Biochemist: Which surface of the target, an arginine repressor from Colwelliaceae, does this nanobody cover?

Structural biologist: One face of a helix near the C-terminus, along with neighbouring loops. Every structure and binding outcome we discuss is computed, not measured.

Biochemist: The target sequence is: MKIAEPELLDTFKTLLQDQRFGSQLQLAQALSLRGFENVTQTRVSRLLHKVGAIKIRNHNNDAVYRLPEKQHIPCGQQAIDSVVLDIKHNQVQIIIKTVIGAATLISKMIESMGEQSGVLACMASDSTILVIPTDVNYIEVTMASIVAHLDVNR

The starting binder is: DVQLVESGGGSVQAGGSLRLSCAASGRTSSALANAWFRQAPGKEREFVVAIISRNGYTSYADSVKGRFTISVDNAKDTVYLQMNSLKPEDTAVYYCAAFYYSSRIPFLQVYWGLGTQVTVSS

The predicted pose of the binder on its target:
Amino acid sequence: MKIAEPELLDTFKTLLQDQRFGSQLQLAQALSLRGFENVTQTRVSRLLHKVGAIKIRNHNNDAVYRLPEKQHIPCGQQAIDSVVLDIKHNQVQIIIKTVIGAATLISKMIESMGEQSGVLACMASDSTILVIPTDVNYIEVTMASIVAHLDVNR
Amino acid sequence: DVQLVESGGGSVQAGGSLRLSCAASGRTSSALANAWFRQAPGKEREFVVAIISRNGYTSYADSVKGRFTISVDNAKDTVYLQMNSLKPEDTAVYYCAAFYYSSRIPFLQVYWGLGTQVTVSS
């Protein structure tokens, strides 16, 4: 009987994490051993494309398939509220203080708001974000919009 | 275009209360933000309060925090400002503002009411 596509994909991704398979035939055989019968090399080729697999050299210098590594952002385990320490303005610019190392991530979230939300630009150091509003006359509204966008308790 | 009409202004003794209303017409889509500003004679217009439609976040000027409350009735397209414990320094023309995304302009589009007078006598 046929196994659902999500189960096939999950198993295939697990095989790629082992970094032992350098050919599509090897991957097809490995899937067959795990109960996915009638998986051809052509099907494996399509699966490799679908998951974005790349070919690299493993620790034995063999060319093997793997999934691209994702960069883990350390603050993904923390609430944004816990890393934003303060937000203020001086009637011209908005200043956001963060824990060391969080400013770049938070600034990218603010940049995603765009100029239509009143954010012209922002820049970050290690722990400080400078936000330039599109119009200083509405700086308090822009600051409130940033707090709402970050979903922080202020 | 959006038209904003304030109401509820008037005269009151210090310590009293007033409730301002701002009715929106024309463009019935939700604003990104609603705000109140005020301007006393001979002074620049100053921020009073804003409410952000995304999650209802409110931001108050320090001078009114704890005394003023903004709210929105989306069914009536009306924004309210409840003003309690009024002081003579709250005397001003109060303006409502609505902030909209505009696909034709890369910045926020802002609409203003004509204002309503609030006078607080000692």

Numbering runs sequentially along each chain, without an antibody scheme. Each variant is compared with its parent, the best design so far.

In the binder's CDR3, Val110 packs against target Tyr138. Tell me whether V110M gains or loses predicted affinity.

Structural biologist: It loses a great deal, and no reliable pose emerges. The longer methionine may not fit where compact valine sits, though there are no trustworthy contacts to check.

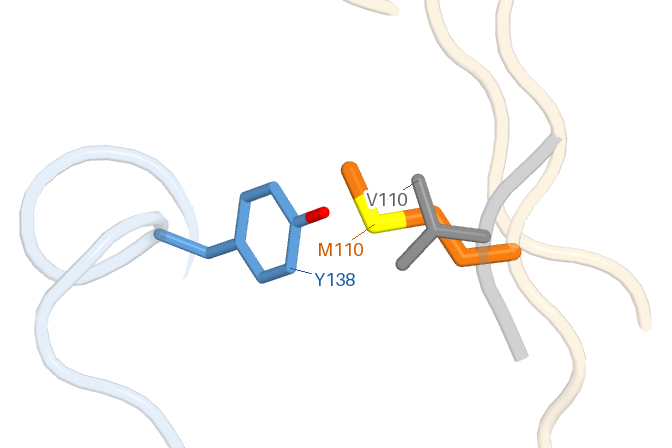
V110M overlaid on the parent's pose near Tyr138, with the old side chain gray, the new one orange and target residues blue. Only one of the repeated predictions is pictured each time, with dashes for its possible hydrogen bonds; the text goes by what most predictions agree on, which may be fewer bonds.

Biochemist: Leu108, in CDR3, rests on the target's Gln116, Ser117 and Gly118. Would L108Y be expected to raise or lower binding?

Structural biologist: Raise it, most likely. The new tyrosine reaches target Tyr138, and a ring plausibly packs better against that aromatic side chain. This becomes the parent.

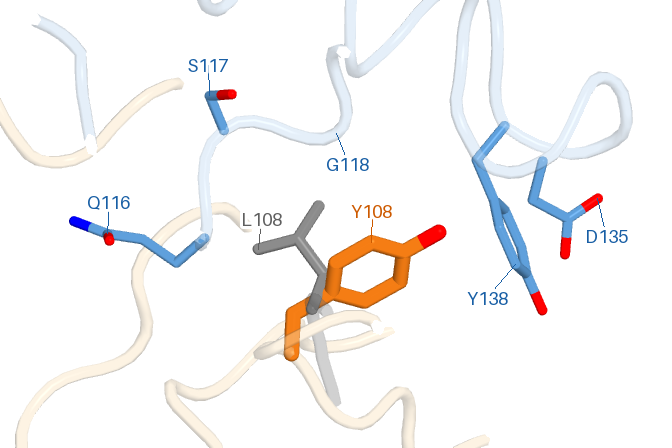
L108Y with target Gln116, Ser117, Gly118 and Tyr138.

Biochemist: Ile52, in CDR2, sits on Ala144, Ser145 and Ala148 of the target helix. True or false: I52F weakens predicted binding.

Structural biologist: True, and greatly. Phenylalanine touches Val141 in place of Ala148, and the binder shifts, losing Asn55's packing on Ala148 and Phe107's on Glu115. Those small helix residues probably bring the binder too close for a ring to fit.

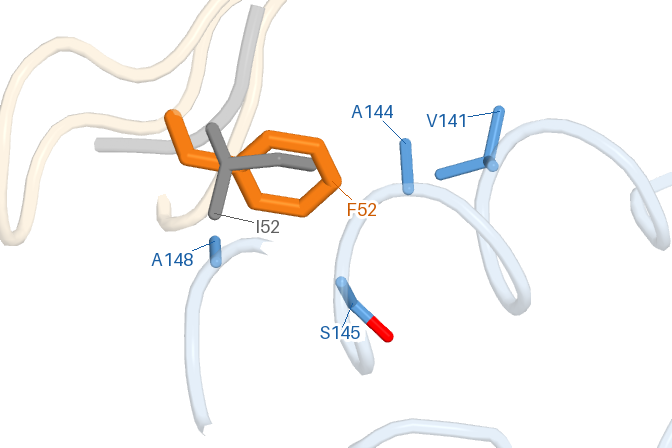
I52F with target Val141, Ala144, Ser145 and Ala148.

Biochemist: Tyr57, also in CDR2, covers target Ala144, Val147 and Ala148. Should I expect Y57M to leave binding intact, or change it?

Structural biologist: Expect a large change for the worse, with no dependable pose. A flexible chain may be a poor substitute for a broad ring on this hydrophobic patch.

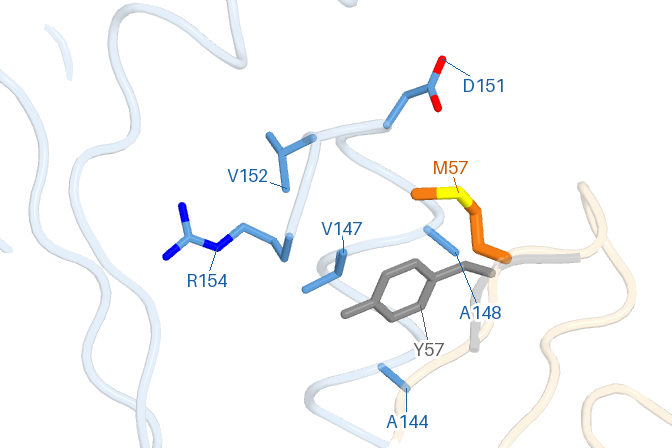
Y57M with target Ala144, Val147 and Ala148.

Biochemist: Back to the binder's Ile52, on Ala144, Ser145 and Ala148. Does I52V gain or lose predicted affinity?

Structural biologist: Neither; it is about unchanged. Valine keeps all three contacts, and binder Pro106 gains a backbone hydrogen bond with Gln116. A small branched side chain seems sufficient, but the parent keeps isoleucine.

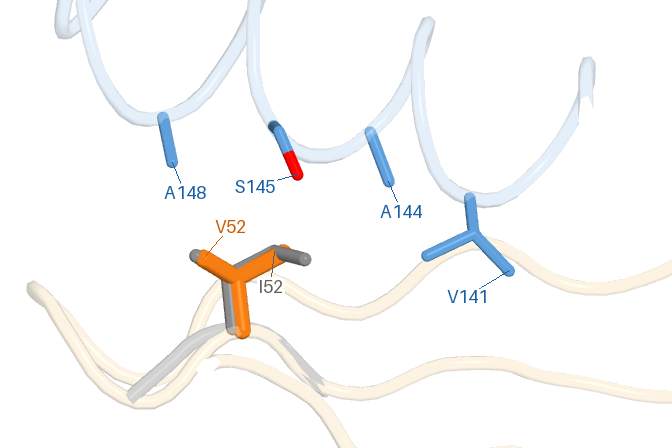
I52V with target Ala144, Ser145 and Ala148.

Biochemist: Relative to the parent, would V110T, at the binder's contact with Tyr138, be expected to raise or lower binding?

Structural biologist: Lower it, most likely. Threonine still touches Tyr138 and has nearly valine's shape, so replacing a methyl with a hydroxyl probably costs hydrophobic contact.

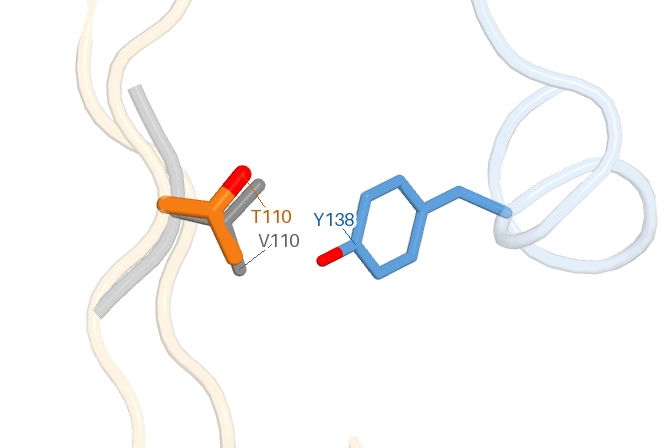
V110T beside target Tyr138, with the parent overlaid on the variant's pose.

Biochemist: Leu32, in CDR1, leans on target Gln116. True or false: L32F makes a weaker binder in the prediction.

Structural biologist: False, it becomes stronger, and this is the new parent. The phenylalanine only grazes Gln116 and Ser145, so its contacts don't explain the gain.

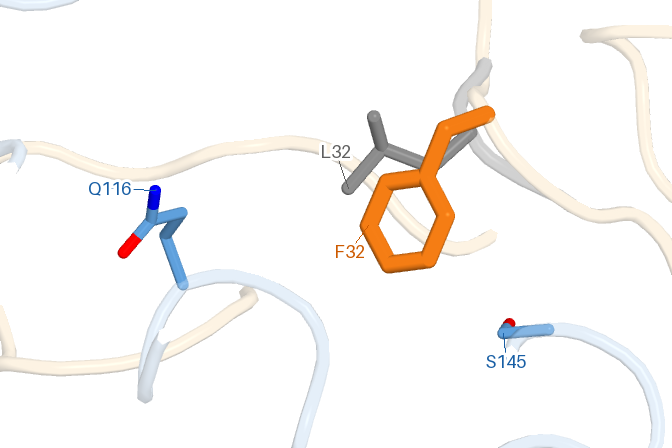
L32F near target Gln116 and Ser145, with the parent overlaid on the variant's pose.

Biochemist: In CDR3, Tyr101 packs on target Gln116 and Phe107 on Glu115. Should I expect Y101N/F107G to leave binding intact, or change it?

Structural biologist: Change it for the better, the prediction says, so both mutations carry forward. The pose shifts, and Asn101 packs on Gln116 while hydrogen bonding to its backbone. The backbones of binder Ser102 and Ile105 also bond to Gln116, whereas Gly107 makes little contact. Phe32 settles on Ser117 as Tyr108 leaves it. Removing two rings may let CDR3 fit this polar loop more closely, but neither mutation can be credited alone.

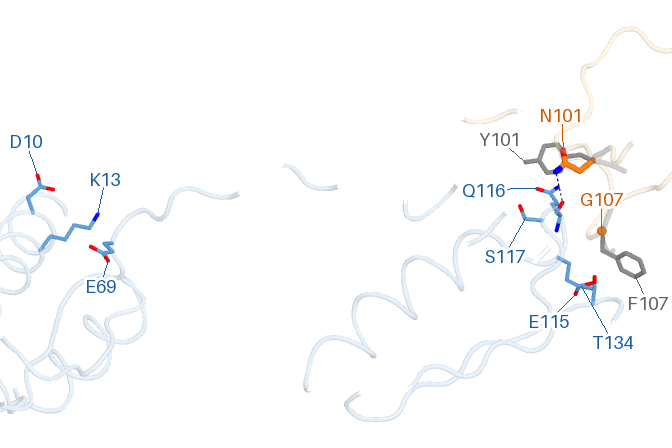
Y101N/F107G with target Glu115, Gln116 and Ser117.

Biochemist: The binder's Tyr108 now lies against Gly118 and Tyr138. Tell me whether Y108N gains or loses predicted affinity.

Structural biologist: It loses affinity. Asparagine bonds to the Gln116 backbone, and binder Pro106 and Gly107 engage Glu115, but the hydrogen bonds from residues 101, 102 and 105 to Gln116 disappear. The ring probably helps position CDR3 as well as covering Tyr138.

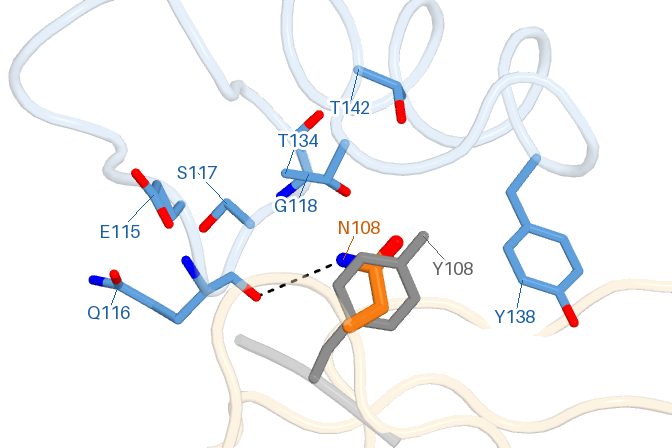
Y108N with target Glu115, Gln116, Gly118 and Tyr138.

Biochemist: Arg54, in CDR2, touches target His149, while Ser103, in CDR3, skims Gln116. Would R54I/S103P be expected to raise or lower binding?

Structural biologist: Neither; binding likely stays about level, and the parent stands. Ile54 and its neighbour Asn55 pack on target Val152, and Pro103 still only skims Gln116. One peripheral contact seems to replace another.

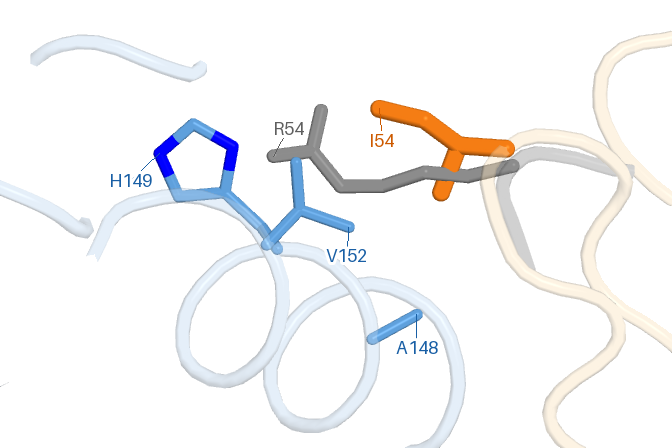
R54I with target Ala148, His149 and Val152.

Biochemist: Phe99, in CDR3, packs against target Tyr138 and Val141. True or false: F99V weakens predicted binding.

Structural biologist: True, by a wide margin. The binder adopts a different pose, with valine just brushing Ala144 and Val147. It is presumably too short to span the hydrophobic surface the ring covers.

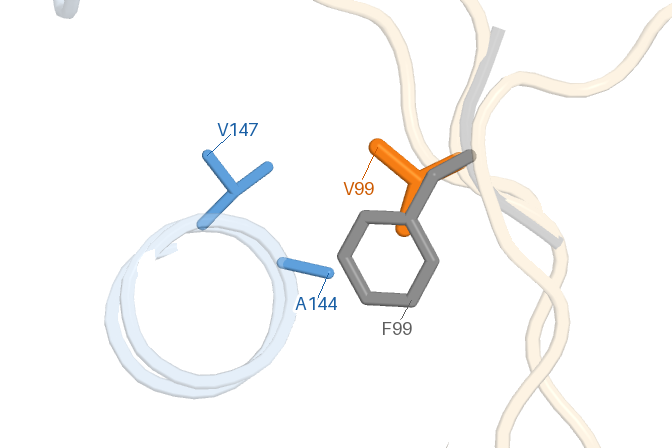
F99V near target Ala144 and Val147, with the parent overlaid on the variant's pose.

Biochemist: Ala35, in CDR1, scarcely reaches target Val141, and Asn101 packs on and bonds to Gln116. Should I expect A35F/N101S to preserve binding, or change it?

Structural biologist: Expect it to become much worse; no convincing pose is found. Phenylalanine could crowd the interface, or serine could fall short of Gln116, and this variant cannot separate the two.

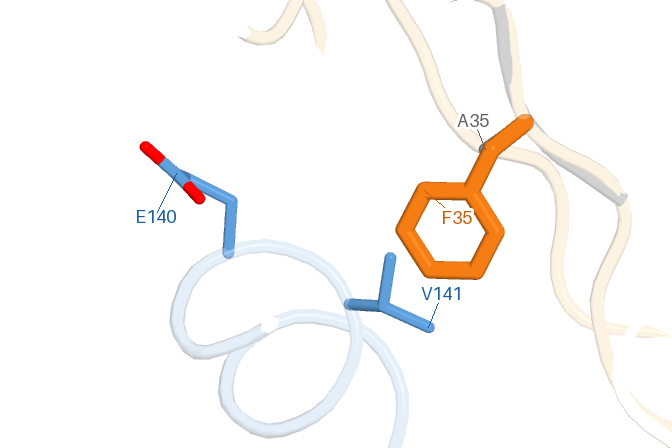
A35F overlaid on the parent's pose near target Glu140 and Val141.

Biochemist: Binder Tyr57 covers Ala144, Val147 and Ala148, and the Ile105 backbone bonds to Gln116. Does Y57P/I105E gain or lose predicted affinity?

Structural biologist: It loses heavily. Proline misses Ala144, and Glu105 finds no stable partner. The pose shifts, separating Phe32 from Ser117 and Arg54 from His149, and breaking Asn55's bond to the Ala148 backbone. Losing the ring is a plausible cause, though glutamate may contribute.

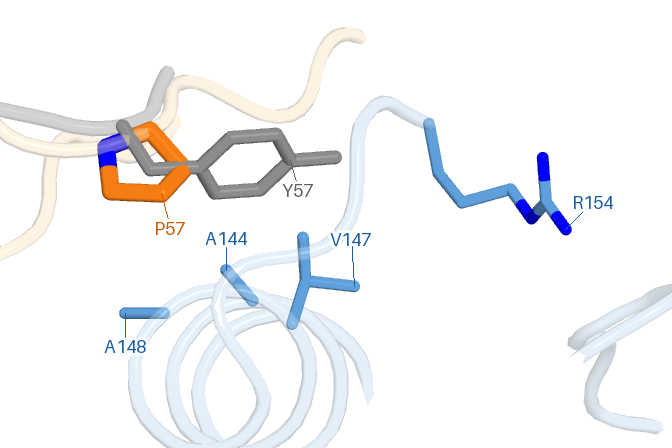
Y57P with target Ala144, Val147 and Ala148.

Biochemist: The binder's Phe32 rests on Ser117, and its Arg54 on His149. Would F32Y/R54D be expected to raise or lower binding?

Structural biologist: Lower it sharply, most likely. The binder docks differently, with Tyr32 on target Met109 and Asp54 lacking a consistent contact. The added hydroxyl or the short acidic side chain might disfavor the parent's pose; I can't say which.

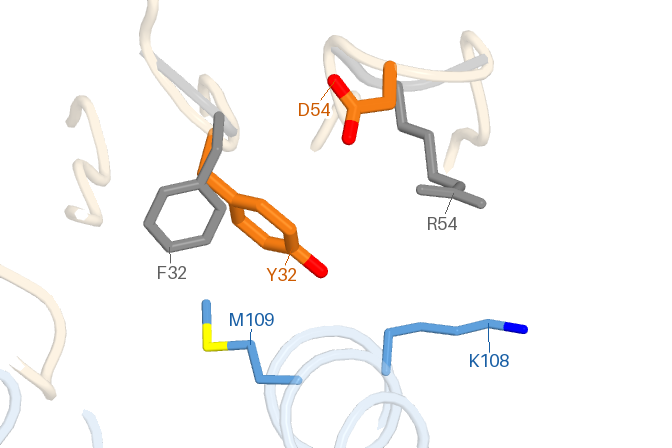
F32Y/R54D with target Lys108 and Met109, the parent overlaid on the variant's pose.

Biochemist: Binder Gly107 lightly touches Glu115 and Gln116, while Tyr57 lies on the helix. True or false: Y57S/G107T weakens predicted binding.

Structural biologist: True, severely. Serine retains only Ala148. Thr107 packs on Glu115 and Tyr108 regains Ser117, but the shifted binder loses Phe32's contact with Ser117, Arg54's with His149 and Asn55's hydrogen bond to Asp151. Reduced helix coverage may be responsible, although threonine's part isn't isolated.

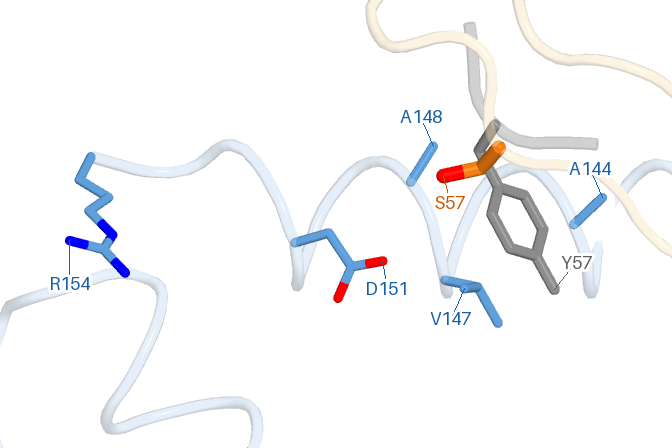
Y57S with target Ala144, Val147 and Ala148.

Biochemist: Take the binder's Arg54, on His149, and Ile105, whose backbone bonds to Gln116. Should I expect R54E/I105V to leave binding intact, or change it?

Structural biologist: Leave it essentially intact in the prediction, so the parent stays. Glu54 packs on His149 and hydrogen bonds to it, while Val105 only brushes Gln116. These effects may cancel, and position 54 apparently doesn't require a positive charge.

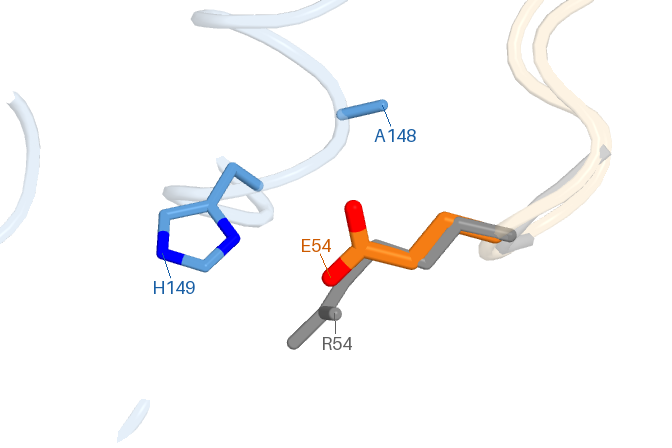
R54E with target Ala148 and His149.

Biochemist: With binder Tyr57 on Ala144, Val147 and Ala148, and Asn101 bonded to Gln116, does Y57I/N101L gain or lose predicted affinity?

Structural biologist: It loses affinity. Isoleucine misses Ala144, and leucine touches Gln116 but its side chain cannot hydrogen bond. As the pose shifts, Ser102 also loses its bond to Gln116, Phe32 moves from Ser117 to Ser145, Arg54 trades packing on His149 for a hydrogen bond, and Pro106 meets Glu115. Either mutation could account for the loss.

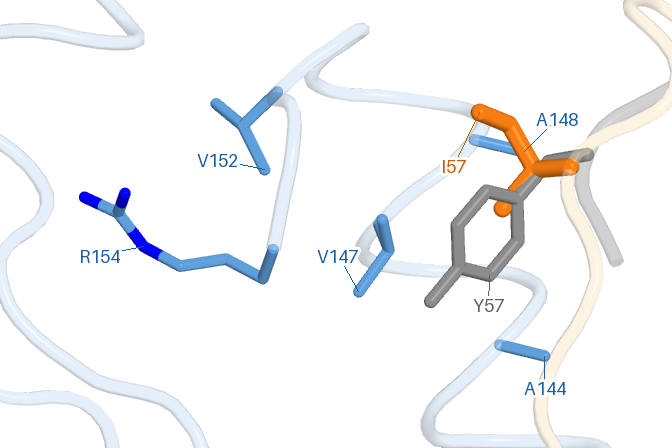
Y57I with target Ala144, Val147 and Ala148.

Biochemist: Which design comes out best overall?

Structural biologist: L32F/Y101N/F107G/L108Y, which has a confidently modelled interface and is predicted to bind far better than the start. Its sequence is: DVQLVESGGGSVQAGGSLRLSCAASGRTSSAFANAWFRQAPGKEREFVVAIISRNGYTSYADSVKGRFTISVDNAKDTVYLQMNSLKPEDTAVYYCAAFYNSSRIPGYQVYWGLGTQVTVSS

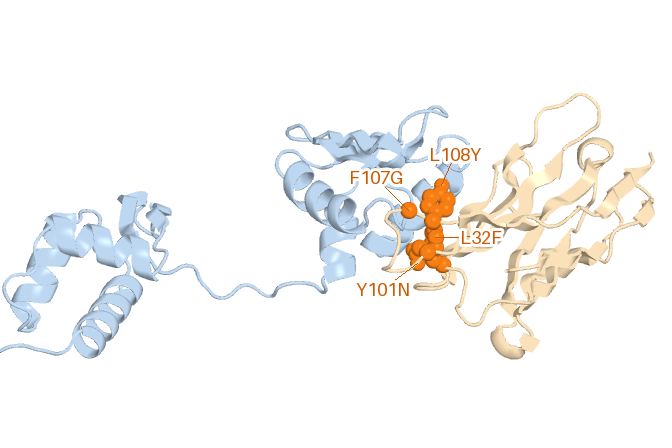
The final complex, with the target pale blue, the binder pale orange and side chains that differ from the start as orange spheres.

Biochemist: So what does this target want from a binder?

Structural biologist: The predictions favor an aromatic, hydrophobic cluster around target Tyr138: Phe99, which also reaches Val141, Tyr108 and a compact, nonpolar Val110. Framework Phe37 and Trp112 join that cluster, and Phe47 packs on Glu140, though none of those three is varied.

On the helix patch of Ala144, Val147 and Ala148, they favor tyrosine at binder position 57, with isoleucine or valine at 52 and Asn55 bonding to Ala148 and Asp151. At the target's Gln116 loop, they favor Asn101 paired with Gly107, backbone hydrogen bonds from residues 102 and 105, and Phe32 beside Ser117. Positions 54 and 103 look more permissive, judging only from paired mutations.

They argue against a bulky ring at 52, a longer or polar side chain at 110, and giving up the rings at 57, 99 or 108.